User: How can an antibody grip a helical surface where greasy side chains lie among charged ones, many of them acidic? The target is a YgaB family protein from Bacillus alveayuensis, and residues are numbered sequentially along each chain.

Target: MQSRFDQLVREQLATMEKLLFIQGEMERCQQLQTLLQDDEMIQEVESQISEMRQQLHNIQKTFERQTEEVIKTYQLEHI

Starting antibody Fv: VH: EVQLQQSGPELEKPGASVKISCKASGYDFSYYAMNWVKQSNGKSLEWIGNIIPLVDLISYNQKFKGRATLTVDKSSSTAYMQLKSLTSEDSAVYYCARADRFSLTFDYWGQGTTLTVSS VL: DIQMTQSPASLSASVGETVTITCRASKNIYSLLAWYQQKQGKSPQLLVYNANNLAEGVPSRFSGSGSGTQFSLKINSLQPEDFGSYYCQHTSPLRTTFGGGTKLEIK

Co-folded model of the target and the binder:
Amino acid sequence: MQSRFDQLVREQLATMEKLLFIQGEMERCQQLQTLLQDDEMIQEVESQISEMRQQLHNIQKTFERQTEEVIKTYQLEHI
Amino acid sequence: EVQLQQSGPELEKPGASVKISCKASGYDFSYYAMNWVKQSNGKSLEWIGNIIPLVDLISYNQKFKGRATLTVDKSSSTAYMQLKSLTSEDSAVYYCARADRFSLTFDYWGQGTTLTVSS
Amino acid sequence: DIQMTQSPASLSASVGETVTITCRASKNIYSLLAWYQQKQGKSPQLLVYNANNLAEGVPSRFSGSGSGTQFSLKINSLQPEDFGSYYCQHTSPLRTTFGGGTKLEIK
């Protein structure tokens, strides 16, 4: 039995997977940055981290919206 | 076994567009960057860009920005590279290549797709 | 952007000889360099990663060395299957550049 609630939860979990992935990639790049000594290469890695941070922000907003939808759908289906 | 299977040869006229596919198998497609490389005259290699399928994170070589478009279809584990406004200088062999997550080297390559743009 | 200058552009050598191909980066790239072999009509194949580590299955007659801006690929005791083209690559997150290539011809 596939409910609207179950579908929204699966979508939320998929968004969480993406969030965890990009956090891990950002951490890897930040660790690489601590090993660099050339200012220009440090700035290039900072630019890549900034792009990933923007993607992380967008994913977090999507997760928050999905969380609100899951809660609303649960309340409507279980009143 | 990791495999990258590209679409077949293309013959196009100047001004047209082309879309080349790269079907991946043998690994978790979503977690590895897919890169595209142009080889001109059987010699020089140029990086076009890459895409990380899980998050649709895309980077382009500035030379190709605005003309190349990278997309993926995760359900079929297929990457696409579209190149528009073709000129004879776009005649080349195009490769897809998977980047290793740790060394970032291209450890698996497709067989190549020949594009011929004749005036 | 980092430019990779590869030399020589071509060379010829006999089976059994030792050859060295060089690659120079326009900036310090530490050990973030790979080497690829491309046989005629085939896709490139990874030989060396992180400047001096042989990829799996690569014969020990290949070796990479260098760091910073100067790198080398050495092939000891050339075999007939070693002819083809060789490329260096600067590897970095989300961006990369290739050297111009070296065509190795076996006499």

Reply: It has to cover nonpolar patches without burying charges unpaired. All structures and binding effects here are computed, not measured.

User: Light-chain L94, in CDR-L3, rests against target Q48. Does L94Q improve the fit?

Reply: No, predicted binding is essentially unchanged. Glutamine keeps that contact and hydrogen-bonds to target E51, but light-chain P93 loses target C29, perhaps cancelling the gain.

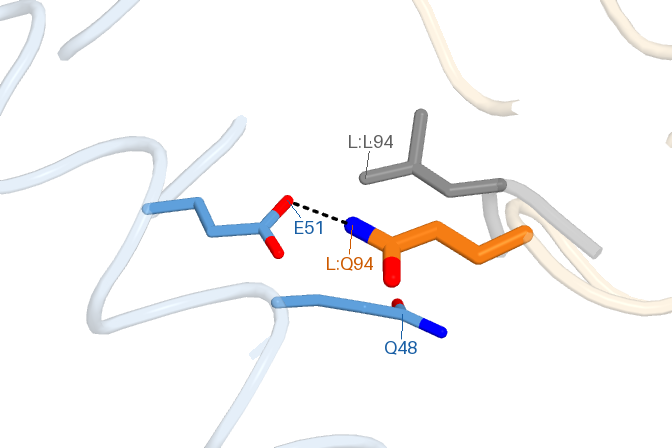
Light-chain L94Q near target Q48 and E51, with the old side chain gray, the new orange and target residues blue. Dashes in these pictures mark polar contacts in a single prediction; the description keeps to bonds found in a majority of the models.

User: Heavy-chain L57, in CDR-H2, lies against target E51, M52 and Q55. Tighter or looser after L57I?

Reply: Neither, really, in the prediction. Isoleucine touches target I22 and Q55, apparently an even trade.

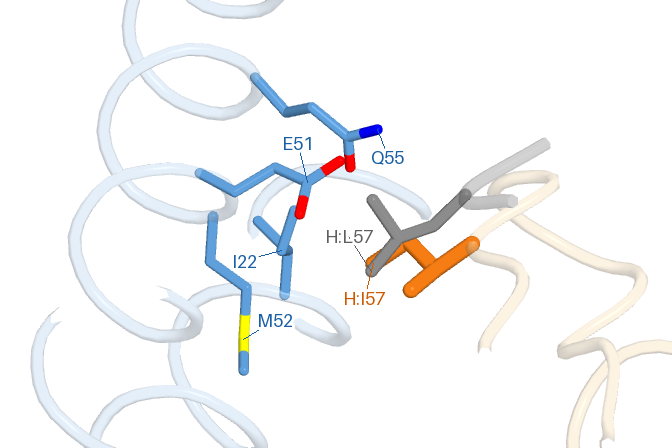
Heavy-chain L57I with target I22, E51, M52 and Q55.

User: Heavy-chain L104, in CDR-H3, grazes target R28. Is binding impaired by L104Q?

Reply: Not at all; predicted binding is enhanced, and this becomes the parent sequence. Glutamine finds no stable partner, though the heavy-chain V55 backbone gains a hydrogen bond to target Q55. Any benefit seems indirect.

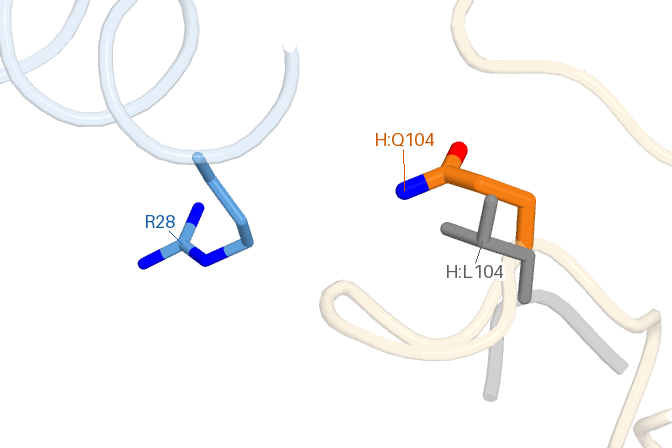
Heavy-chain L104Q beside target R28.

User: Nearby heavy-chain F102 has no lasting target contact. Is F102E bad news?

Reply: Neither good nor bad, as modelled. Glutamate only brushes target R28, forming no salt bridge.

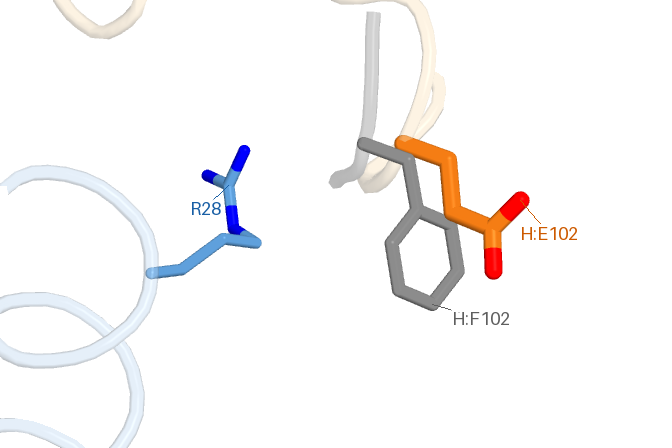
Heavy-chain F102E beside target R28.

User: Heavy-chain R101 lies against target F21 and forms a salt bridge with E25, though close to positive R28. Good or bad: R101L?

Reply: Very bad, with no reliable binding arrangement predicted. Leucine is greasy enough for F21 but cannot pair with E25, so the charge probably matters.

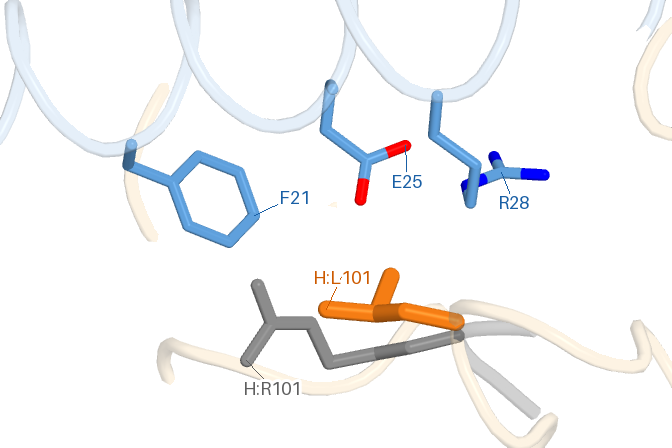
Heavy-chain R101L with target F21, E25 and R28.

User: One mutant combines heavy-chain R101H with light-chain K27R, Y30M and L32Y. In CDR-L1, K27 grazes target E40, Y30 touches target L36 and hydrogen-bonds to the Q37 backbone, and L32 brushes the target's own L32. Does affinity rise?

Reply: No, predicted affinity falls sharply, and the antibody's placement is uncertain. Losing the arginine again is a plausible cause, but the other changes may contribute.

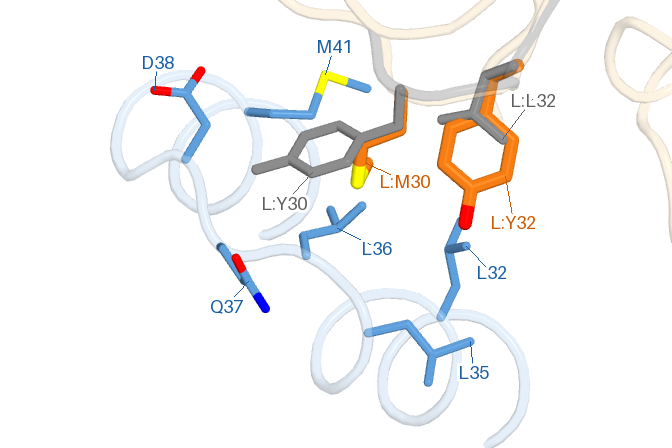
Light-chain Y30M and L32Y, overlaid on the parent's pose, with target L32, L35, L36, Q37, D38 and M41.

User: Heavy-chain Y31, in CDR-H1, hydrogen-bonds to target E17 and touches F21, while heavy-chain L54 covers E17, K18 and F21. Light-chain R95 pairs with target E44. Do heavy-chain Y31E and L54F plus light-chain L32I and R95D improve complementarity?

Reply: No, modelled binding is far worse, without a trustworthy pose. The new acids would face target E17 and E44, so repulsion is likely, though no change is tested alone.

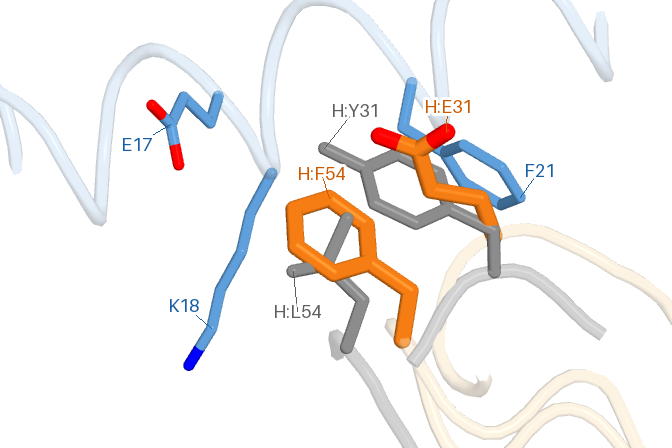
Heavy-chain L54F and Y31E with target E17, K18 and F21.

User: Light-chain Y30 still contacts target L36 and the Q37 backbone. Tighter or looser after Y30S?

Reply: Much tighter, by prediction, making this the parent sequence. Serine only skims target L35, L36 and Q37, while light-chain K27 settles against target E40 and light-chain P93 against V45. Removing the bulky ring may let neighbouring residues seat better.

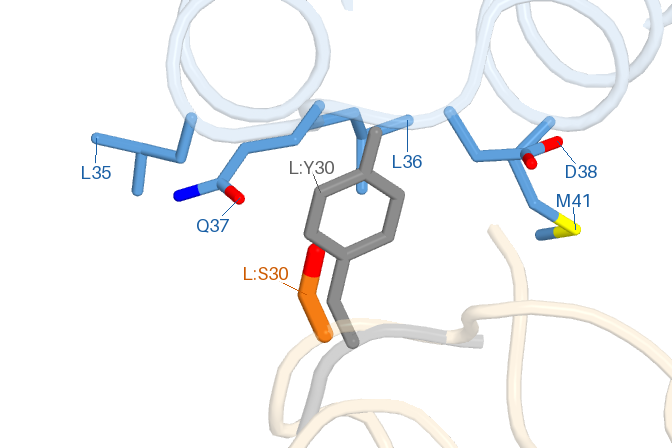
Light-chain Y30S with target L35, L36, Q37, D38 and M41.

User: Heavy-chain I52, in CDR-H2, presses on target F21. Does I52V impair binding?

Reply: Yes, predicted binding is impaired. Valine still reaches F21, but contacts rearrange, and heavy-chain R101 loses its salt bridge to target E25. Isoleucine's extra carbon may help keep this region aligned.

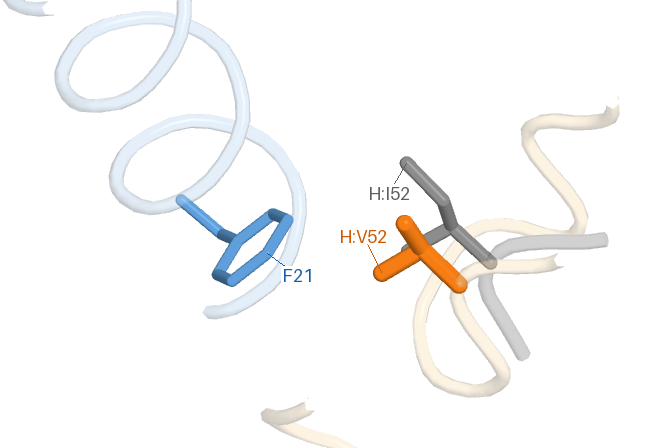
Heavy-chain I52V beside target F21.

User: Besides its backbone bond, heavy-chain V55 touches target K18, F21, I22 and I59. Light-chain N28 touches target D38, and light-chain S92 hydrogen-bonds to Q48. Is combining heavy-chain Y31F and V55D with light-chain N28K and S92H bad news?

Reply: Yes, very bad news in the model, which finds no dependable pose. Aspartate would enter a largely greasy patch, and phenylalanine lacks tyrosine's hydroxyl for bonding to target E17. Either could contribute.

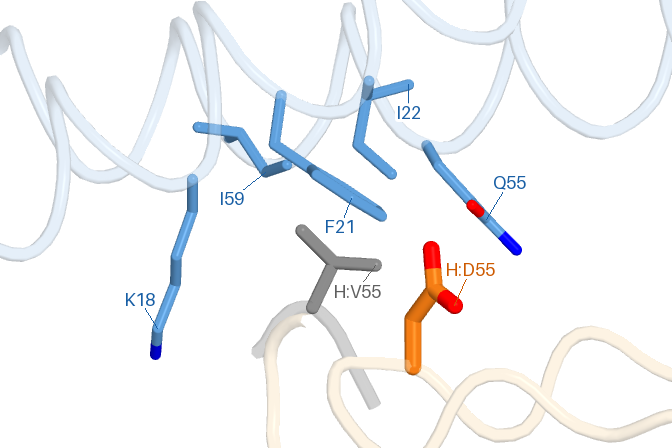
Heavy-chain V55D with target K18, F21, I22, Q55 and I59.

User: In CDR-L3, light-chain T91 has no steady partner, S92 bonds to target Q48, and R95 touches Q48 and pairs with E44 and E51. Heavy-chain F102 now grazes target R28. Good or bad: light-chain T91V, S92L and R95K with heavy-chain F102E?

Reply: Good, according to the prediction, and all four enter the parent sequence. Leucine lies against target M41 and E44, and lysine keeps the E44 salt bridge. Valine and glutamate make little or no contact. Covering the nonpolar methionine may help, but the credit belongs to the set.

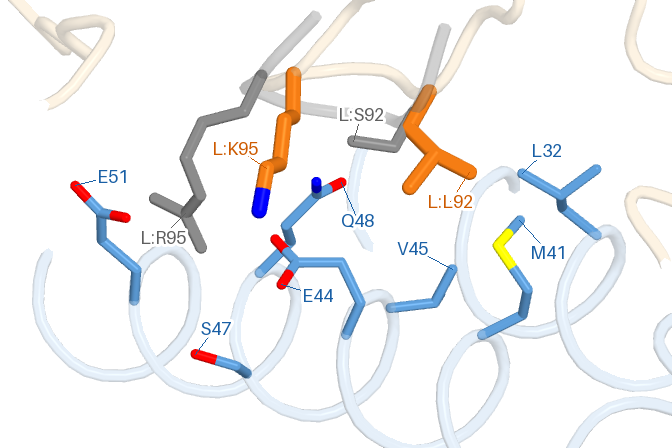
Light-chain R95K and S92L with target L32, M41, E44, V45, S47, Q48 and E51.

User: Heavy-chain D56, in CDR-H2, just brushes target Q55. Does D56H gain affinity?

Reply: No, computed affinity stays about level. Histidine is equally peripheral, which probably explains the tolerance.

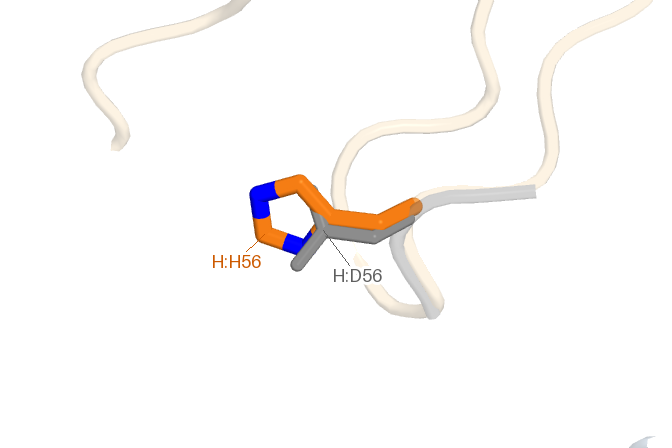
Heavy-chain D56H, with no target residue close enough to draw.

User: Light-chain L94 touches target Q48 and M52, with a backbone bond to Q48. Light-chain L92 covers target M41 and E44, heavy-chain Y31 holds E17 and F21, and heavy-chain E102 grazes R28. Do heavy-chain Y31G and E102D with light-chain L92S and L94F improve the fit?

Reply: No, predicted binding worsens greatly. Phenylalanine adds target C29, but glycine hardly reaches F21, and serine and aspartate hold nothing steadily. Shrinking side chains at both ends of the interface likely costs too much packing.

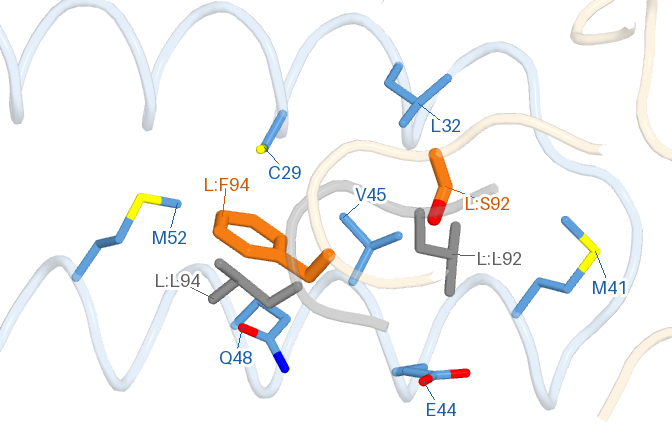
Light-chain L94F and L92S with target C29, L32, M41, E44, V45, Q48 and M52.

User: Light-chain I29, in CDR-L1, rests on target M41. Tighter or looser after I29P?

Reply: Neither, as modelled. Packing around M41 thins, but light-chain S30 gains contact with target L36 and a hydrogen bond to the Q37 backbone, possibly compensating.

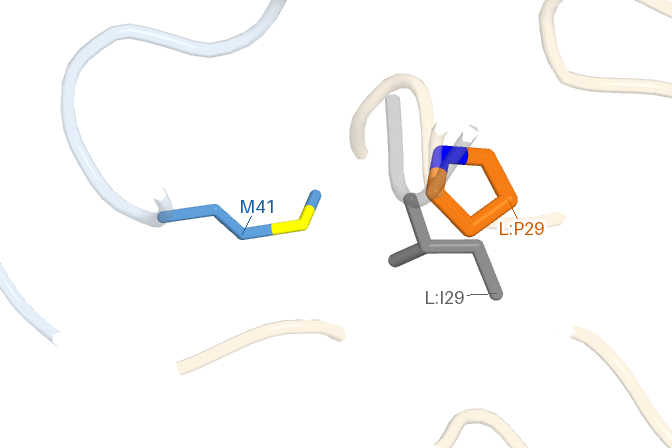
Light-chain I29P beside target M41.

User: Heavy-chain V55 touches target K18 and F21, and light-chain P93 touches C29 and L32. Light-chain K27 and K95 pair with target E40 and E44 respectively. Is binding impaired by heavy-chain V55L with light-chain K27T, P93I and K95Q?

Reply: Yes, it is predicted to weaken. Leucine and isoleucine reach more nonpolar residues, but the antibody shifts, both salt bridges vanish, and heavy-chain Y31 loses its bond to target E17. Extra greasy contact apparently cannot replace those polar links.

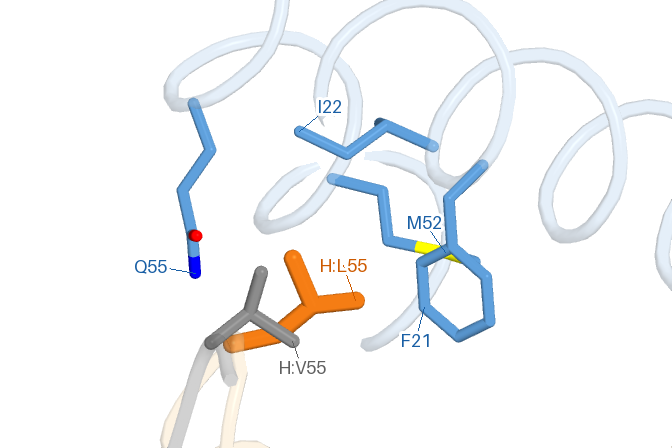
Heavy-chain V55L, with the old binder overlaid on the new pose, near target F21, I22, M52 and Q55.

User: Light-chain L32 now sits against target L32. Is L32D bad news?

Reply: Yes, predicted binding is worse. Aspartate only skims target L32 and L36, and light-chain I29 and H90 lose target M41. A charge probably suits these leucines poorly.

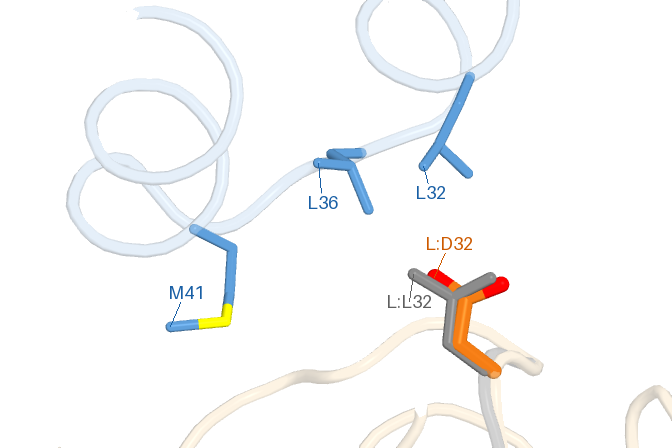
Light-chain L32D with target L32, L36 and M41.

User: Heavy-chain Q104 grazes target R28. Good or bad: the reversal Q104L?

Reply: Neither, in the prediction. Leucine merely brushes target L32. Glutamine's earlier advantage may depend on the surrounding sequence; the contacts don't explain it.

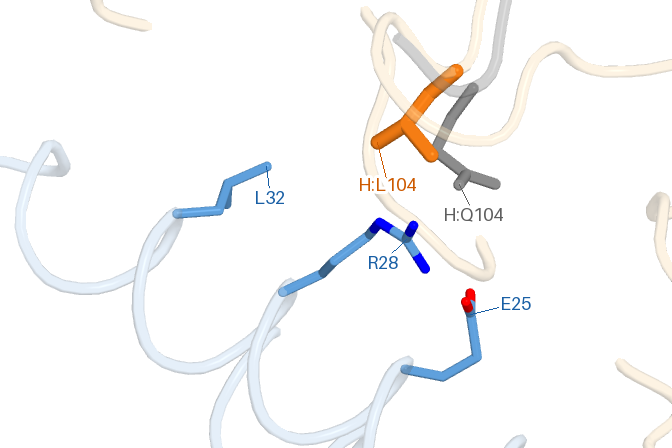
Heavy-chain Q104L with target E25, R28 and L32.

User: Which design comes out best?

Reply: The parent sequence carrying heavy-chain F102E and L104Q with light-chain Y30S, T91V, S92L and R95K. It is predicted to bind far better than the start, with a confidently modelled interface.

Final sequence: VH: EVQLQQSGPELEKPGASVKISCKASGYDFSYYAMNWVKQSNGKSLEWIGNIIPLVDLISYNQKFKGRATLTVDKSSSTAYMQLKSLTSEDSAVYYCARADRESQTFDYWGQGTTLTVSS VL: DIQMTQSPASLSASVGETVTITCRASKNISSLLAWYQQKQGKSPQLLVYNANNLAEGVPSRFSGSGSGTQFSLKINSLQPEDFGSYYCQHVLPLKTTFGGGTKLEIK

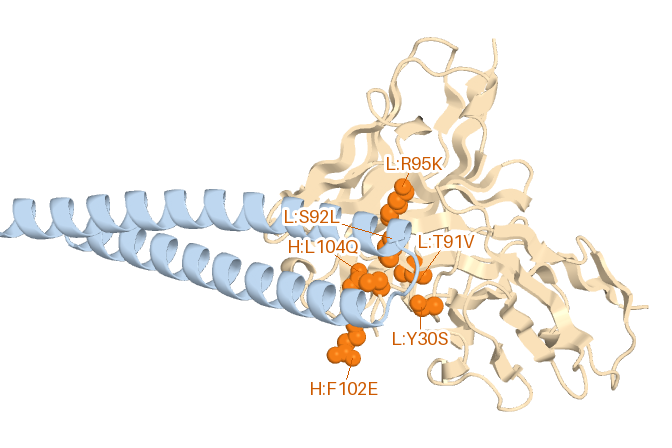
The final complex, with the target pale blue, the binder pale orange and side chains differing from the start as orange spheres.

User: What does this target want from a binder?

Reply: The predictions favor two nonpolar grips flanked by polar links. Heavy-chain Y31, I52, L54 and V55 surround target F21, with the tyrosine bonding to E17. Light-chain L32 and P93 meet target L32, while light-chain L92 covers M41.

They also favor positive side chains facing the target's glutamates: heavy-chain R101 at E25 and, on evidence from combined changes only, light-chain K27 and K95 at E40 and E44. Small serine does much better than tyrosine at light-chain 30, while heavy-chain 56 and 102 seem tolerant.

The predictions disfavor removing the arginine at heavy-chain 101, trimming heavy-chain I52, and placing acids against the target's greasy patches or, probably, its glutamates.